Designing a minibinder against a Geobacteraceae DUF3310 domain-containing protein

Target sequence: MAKKPSKKQAPEPFMEPESDEHFAYIAGYTSGGAPYGITWEEQEEIERRAVVKNSVTPPEQKEPVSLNDIVQEMQIISDTMTVYFQRSTGKFIMVTDEYKYAAESDAPLDDRPEWEQEIIRETAEFLAKEDNGDNVPLPTRYDIHEYAIMERFCFTVENHKIANDLFRSIAGKGAFRRFKETLHRHGIEKSWYAYKDEAYKEIAREWCEDHGITWQD

Starting binder, 63 residues: MSEEIKELIKKAIKYAPQADDLSEVLELIQDFKKSNPENEKKFDEAKLRLHKLRNKIKEKKKE

The two are predicted to dock like this:
Amino acid sequence: MAKKPSKKQAPEPFMEPESDEHFAYIAGYTSGGAPYGITWEEQEEIERRAVVKNSVTPPEQKEPVSLNDIVQEMQIISDTMTVYFQRSTGKFIMVTDEYKYAAESDAPLDDRPEWEQEIIRETAEFLAKEDNGDNVPLPTRYDIHEYAIMERFCFTVENHKIANDLFRSIAGKGAFRRFKETLHRHGIEKSWYAYKDEAYKEIAREWCEDHGITWQD
Amino acid sequence: MSEEIKELIKKAIKYAPQADDLSEVLELIQDFKKSNPENEKKFDEAKLRLHKLRNKIKEKKKE
Repeated sequence: MAKKPSKKQAPEPFMEPESDEHFAYIAGYTSGGAPYGITWEEQEEIERRAVVKNSVTPPEQKEPVSLNDIVQEMQIISDTMTVYFQRSTGKFIMVTDEYKYAAESDAPLDDRPEWEQEIIRETAEFLAKEDNGDNVPLPTRYDIHEYAIMERFCFTVENHKIANDLFRSIAGKGAFRRFKETLHRHGIEKSWYAYKDEAYKEIAREWCEDHGITWQD
Repeated sequence: MSEEIKELIKKAIKYAPQADDLSEVLELIQDFKKSNPENEKKFDEAKLRLHKLRNKIKEKKKE
């Protein structure tokens, strides 16, 4: 008795889903031989909901966002936070992991200072709101790959003695501090910051294009 | 170290009404954090508070 079992596989292109007059998709059979799966009524409801869901568009962007503003936000993001661009207002909203976790827990807040309680309440309100794509997370430190930018900069340095110093500075723990010190010692900090700024702008432009965000210089 | 961070935050808050948007202070805090990863939570708290203040300043200018 050959039949297509359940469903979730990477699309195996060789087998069409089984159906009959009652089931749009048969997922399997009980030990008694009865089919189970998605009925035609259920399939039609899924298709109706998909049409409705696909018709939801994100809130329209208020105005083009400054590329420099995005880069400024990207420079201050850490692994322990997310910054969102809000299409409807043009604002940047920062949510730290600590306050996100606190907002999601039921623990009492009474032991915290009032300003901290206010931040947690604001965070809870932000997280609970149905946003329909209004809040777009900025590139993370993972997406930015700052170490890779530092390494690429080292390849641009024509003086081999300076380049070798820079390559050694980025090896192992403490790379950021050593790299900055080495730049300062050789007087090329300005070249680095110009290189970093353009690299960040490239990431920001790609992020905007990926999310349908209109930007300006 | 912790005292250096507290003094930096105090100065930023004291002069915030005179600053255009606090972006330089936020960037300074991020650079200091990158050099001092052991205090990450305190730097994130400072960045969040100043980031919220910057948003309020920007909103007032649009009014």

The site combines a helical stretch of the target around Glu73 and Ile76, the following loop, and a strand that includes Phe92 and Met94. The target's Tyr99, Trp115, Ile119 and Glu122 lie along one side, and its Glu146 and Phe176 form a separate patch. The binder meets the site mainly with its second and fourth helices. All structures and outcomes here are computed, so each verdict reflects a model's view of the interface and no laboratory measurement. Each candidate changes the binder in the best design so far and is compared with that design.

The first candidate makes Ser23Asn and Lys33Gln in the second helix, and computed binding goes up sharply. Ser23 only grazes the target's Gln72, whereas the longer asparagine hydrogen bonds to it. Gln33 largely gives up the lysine's contact with the target's Ser78. The new hydrogen bond is a plausible source of the gain, but neither change is tested alone. Both are carried forward.

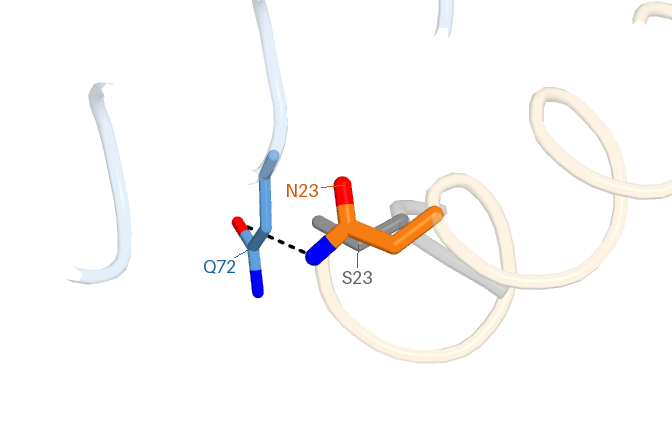
Ser23Asn beside the target's Gln72, with the old side chain gray, the new one orange and target residues blue. Throughout, dashed lines are the polar contacts of just the one model drawn; the text follows the consensus of the predictions, so the two can differ.

Lys41Ile in the third helix comes with Arg54Glu in the fourth, and computed binding goes down. Lys41 only brushes the target's Glu98, and isoleucine finds no lasting partner. Arg54 forms a salt bridge with the target's Glu73, so glutamate there replaces an attraction with neighboring negative charges. That reversal is the likelier cause, though the pair cannot be separated. Neither change is kept.

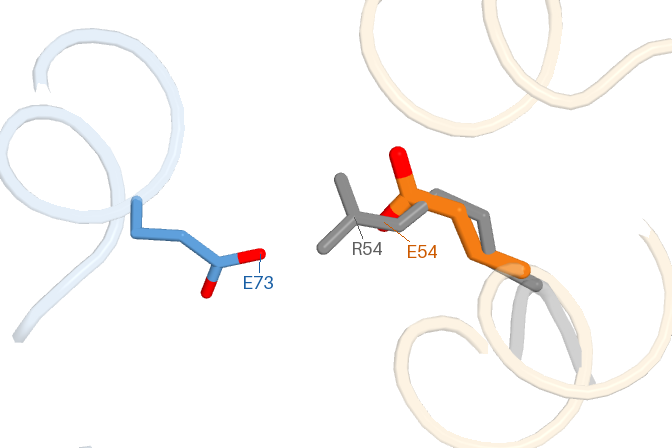
Arg54Glu beside the target's Glu73.

With Lys52Gln in the fourth helix, the design is more likely to bind, by the model. Lys52 rests against the target's Ile119 and forms a salt bridge with its Glu122. Glutamine keeps Glu122 as a partner through a neutral hydrogen bond. Elsewhere, the binder's Asp31 gains contact with the target's Phe176, and its Lys47 with the target's Met81. The local exchange does not obviously explain the gain, which may come from how the whole binder settles. This becomes the best design so far.

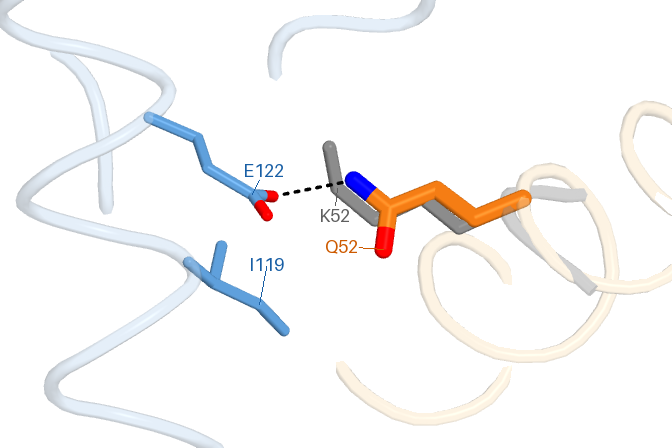
Lys52Gln with the target's Ile119 and Glu122.

Lys47Glu, also in the fourth helix, sends computed binding down steeply. Lys47 hydrogen bonds to the backbone of the target's Ile76 and lies against its Met81 and Met94. The model cannot place the variant reliably, so its contacts are unknown. Glutamate cannot donate a hydrogen bond to a backbone carbonyl, which may account for the loss. Lysine stays.

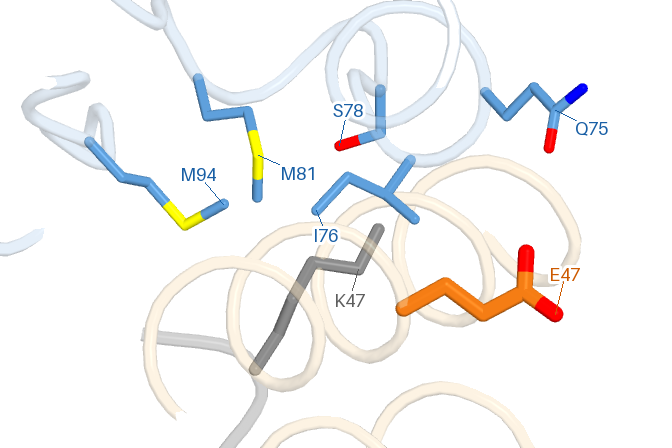
Lys47Glu, laid onto the earlier design's pose, with the target's Gln75, Ile76, Ser78, Met81 and Met94.

Asp31Ala in the second helix leaves the design less likely to bind, by the model. Aspartate touches the target's Phe176 and forms a salt bridge with its Lys180, while the short, uncharged alanine holds neither. This outlying patch appears to contribute, and the change is dropped.

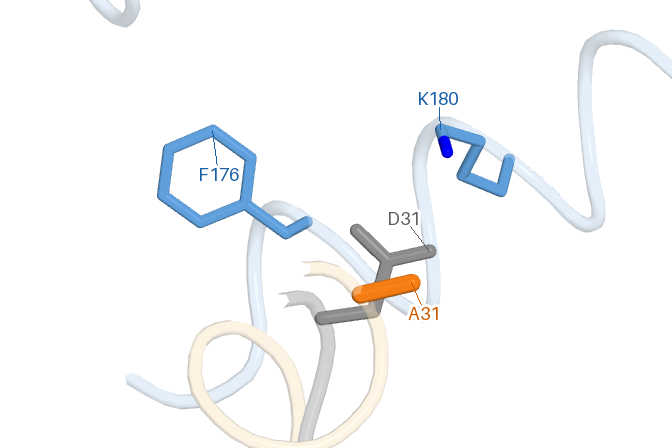
Asp31Ala with the target's Phe176 and Lys180.

Computed binding goes down with Lys62Ile, near the binder's C-terminus. In the best design so far, Lys62 forms a salt bridge with Glu63 in a target loop. Isoleucine has no charge to offer and makes no persistent contact, suggesting that even this peripheral pairing helps. Lysine is retained.

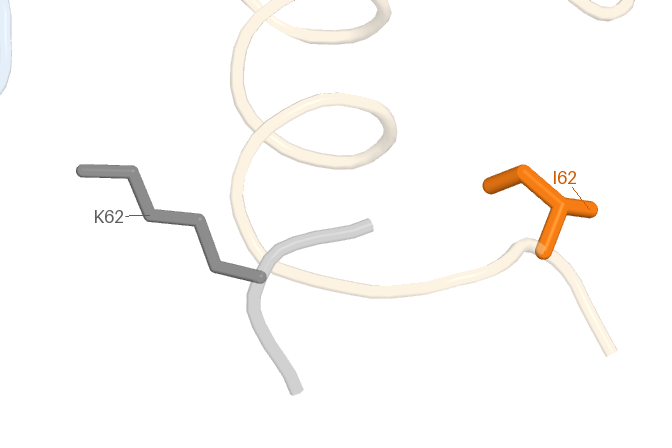
Lys62Ile, with the old binder laid onto the new pose and no target residue near enough to draw.

The next candidate combines Gln30Ala in the second helix with Asp44Ile in the fourth, and computed binding goes down. Gln30 lies against the target's Gln75 and Ile76 and hydrogen bonds to the backbone of its Ile77. Alanine keeps only the Ile76 contact. Ile44 trades the aspartate's hydrogen bond to the target's Thr80 for contact with its Met81 and Thr96. Either lost hydrogen bond could matter, and both changes are discarded.

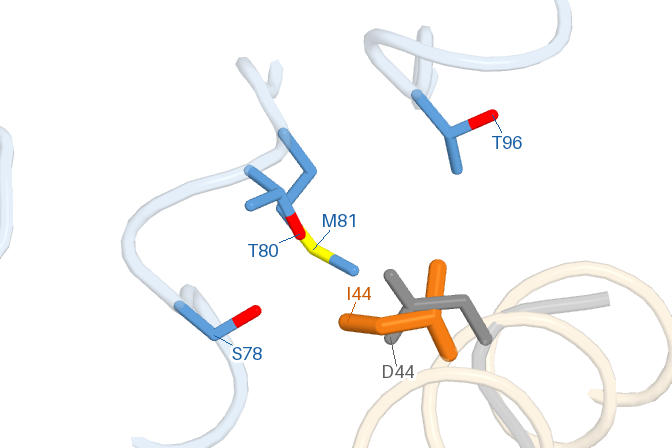
Asp44Ile with the target's Ser78, Thr80, Met81 and Thr96.

Leu26Tyr in the second helix makes the design far less likely to bind, by the model. Both side chains touch the target's Ile76, but with tyrosine the binder's Gln30 loses its own contact with that residue. The binder's Lys41 and Glu45 also part from the target's Thr80 and Tyr99, respectively. The larger ring may disturb how the helices sit on the site. Leucine stays.

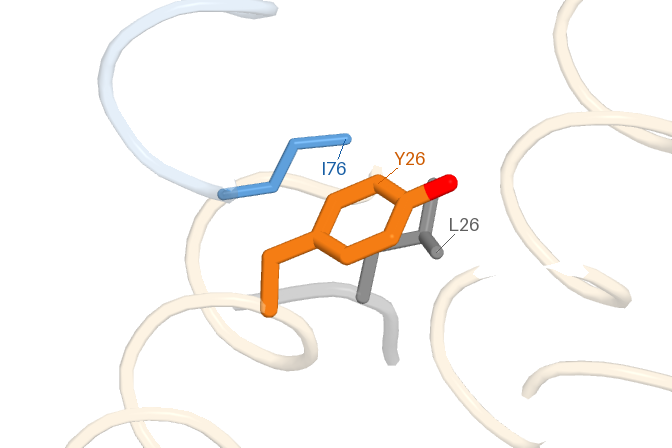
Leu26Tyr beside the target's Ile76.

For Leu48Phe, in the middle of the fourth helix, computed binding goes down. Leucine sits among the target's Met94, Thr96, Tyr99 and Ile119, and phenylalanine meets the same residues. Contacts shift elsewhere, with the binder's Asp31 leaving the target's Phe176. This largely hydrophobic patch may fit leucine better than a rigid ring, although the local contacts do not show why. The change is not kept.

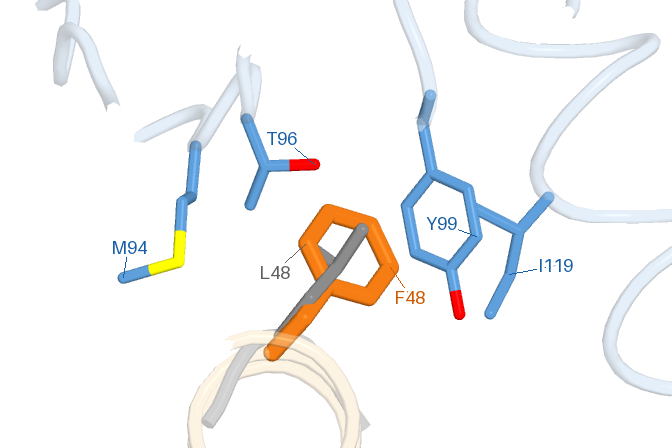
Leu48Phe among the target's Met94, Thr96, Tyr99 and Ile119.

Lys47Phe brings computed binding down by a wide margin. The ring touches the target's Ile76, Met81 and Met94, but the lysine's hydrogen bond to the Ile76 backbone is gone. The binder's Gln30 also loses its bond to the backbone of the target's Ile77. Taken with the glutamate result, this suggests that position 47 needs a hydrogen bond donor on a long side chain, and that hydrophobic contact is no substitute. Lysine again stays.

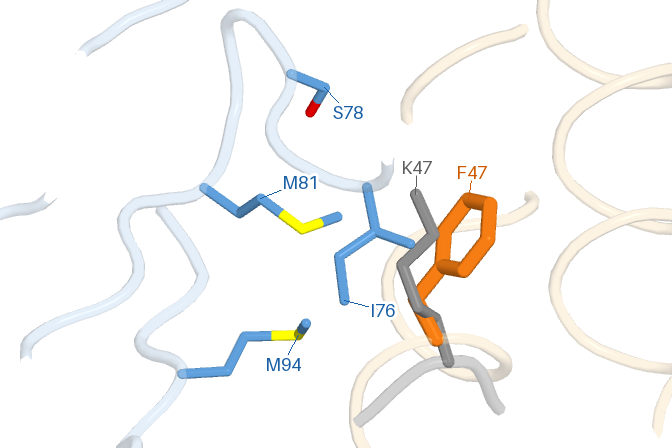
Lys47Phe with the target's Ile76, Ser78, Met81 and Met94.

By the model, Lys34Gly in the second helix makes binding less likely. Lys34 forms a salt bridge with the target's Glu146 and leans on its Phe176. Glycine does neither, and the binder's nearby Asp31 loses its hold on the target's Phe176 and Lys180. The whole patch seems to loosen, perhaps also because glycine destabilizes helices. The change is dropped.

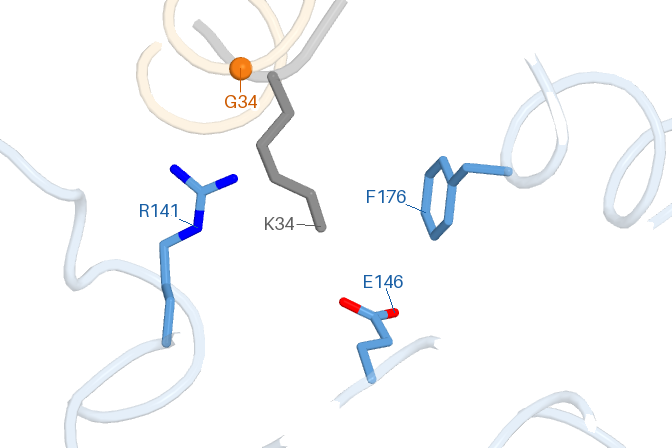
Lys34Gly with the target's Arg141, Glu146 and Phe176.

Computed binding goes down with Arg54His. Arginine hydrogen bonds to the target's Gln72 as well as pairing with its Glu73. Histidine, shorter and mostly neutral, keeps neither contact. As the earlier glutamate hinted, this position appears to need both reach and positive charge, and arginine is retained.

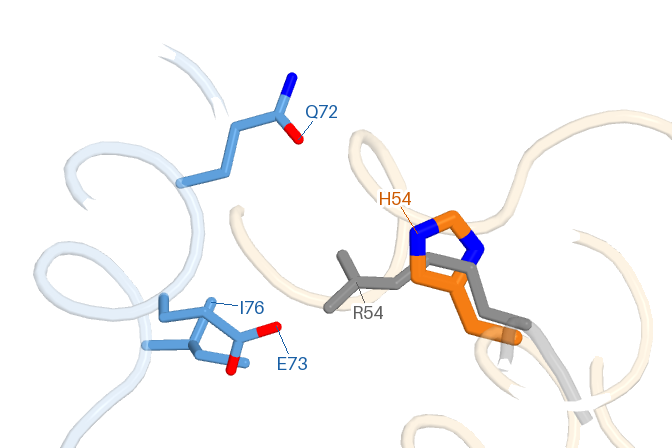
Arg54His with the target's Gln72, Glu73 and Ile76.

Asp44Ile paired with Glu45Pro gives a design that is less likely to bind, by the model. Ile44 touches the target's Thr96 but again forfeits the hydrogen bond to its Thr80. Glu45 lies against the target's Tyr99, near the like charge of its Glu98. Proline removes that repulsion, but only skims the target's Tyr99 and Trp115 and may strain the fourth helix. The share of each change is unknown, and neither is kept.

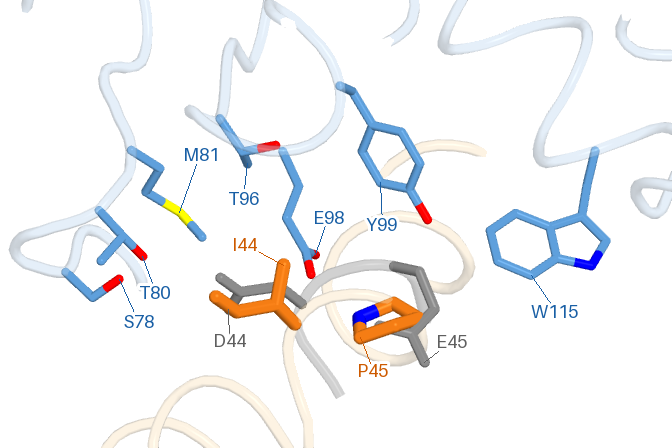
Asp44Ile and Glu45Pro with the target's Ser78, Thr80, Met81, Thr96, Glu98, Tyr99 and Trp115.

When Gln30Ala is joined by Arg49Leu in the fourth helix, computed binding goes down. Leu49 preserves the arginine's contact with the target's Trp115. Ala30 again touches only the target's Ile76, losing Gln75 and the bond to the Ile77 backbone. Suspicion falls on Gln30Ala, but it is never tested alone. Both changes are set aside.

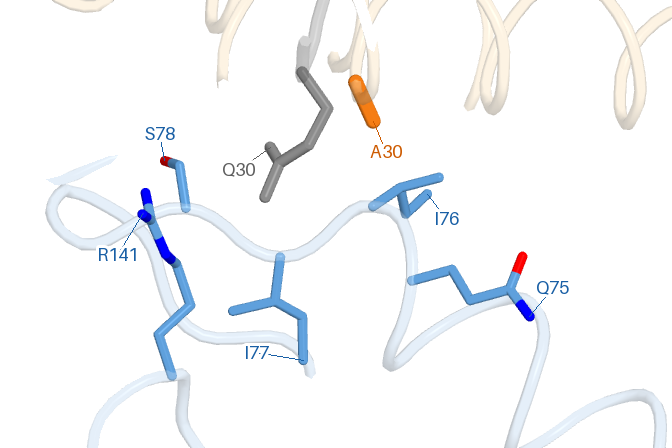
Gln30Ala with the target's Gln75, Ile76, Ile77, Ser78 and Arg141.

Glu40Phe in the third helix takes computed binding down. Glu40 touches the target's Thr80 while sitting near the negative charge of its Asp79. Phenylalanine removes that apparent conflict but finds no stable contact, and the binder's Lys41 also loses touch with Thr80. This polar loop seems to offer a ring little to hold. Glutamate stays.

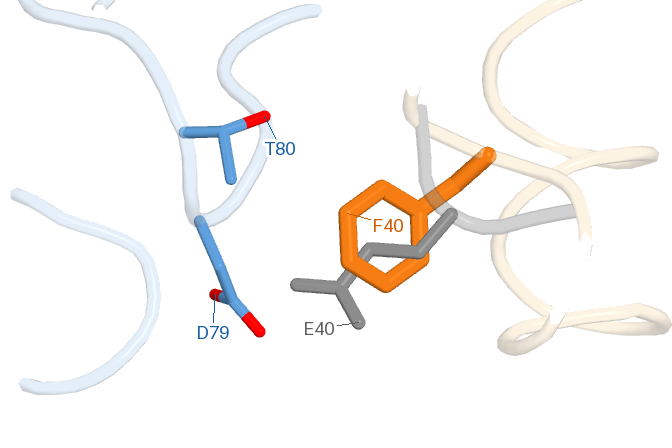
Glu40Phe with the target's Asp79 and Thr80.

The best design overall is the third candidate, carrying Ser23Asn, Lys33Gln and Lys52Gln. Its computed binding is far above that of the start, and the model is confident in its interface.

Final sequence: MSEEIKELIKKAIKYAPQADDLNEVLELIQDFQKSNPENEKKFDEAKLRLHQLRNKIKEKKKE

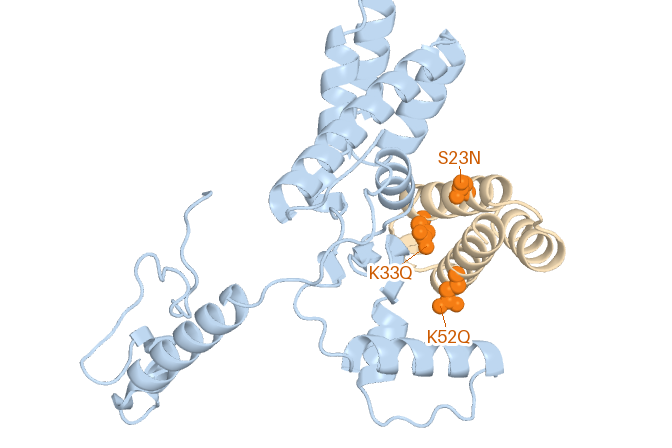
The final complex, with the target pale blue, the binder pale orange and the side chains that differ from the start as orange spheres.

The predictions favor a binder that combines modestly sized hydrophobic side chains with well-placed hydrogen bond donors. The most sensitive positions tested surround the target's Ile76, with the binder's Leu26 against that residue and its Lys47 bonded to the backbone. The binder's Leu48 suits the patch around the target's Met94 and Tyr99. Amides are favored at binder position 52, facing the target's Glu122, and probably at 23 and 30, facing its Gln72 and Ile77 backbone. The binder's His51 and Asn55 also hydrogen bond to the target, but are untested.

Around this core, the predictions favor keeping the binder's Arg54, Lys62, Lys34 and Asp31 opposite the target's Glu73, Glu63, Glu146 and Lys180, respectively. They disfavor aromatic rings at binder positions 26, 40, 47 and 48, glutamate at 47, and trading polar contacts for hydrophobic bulk.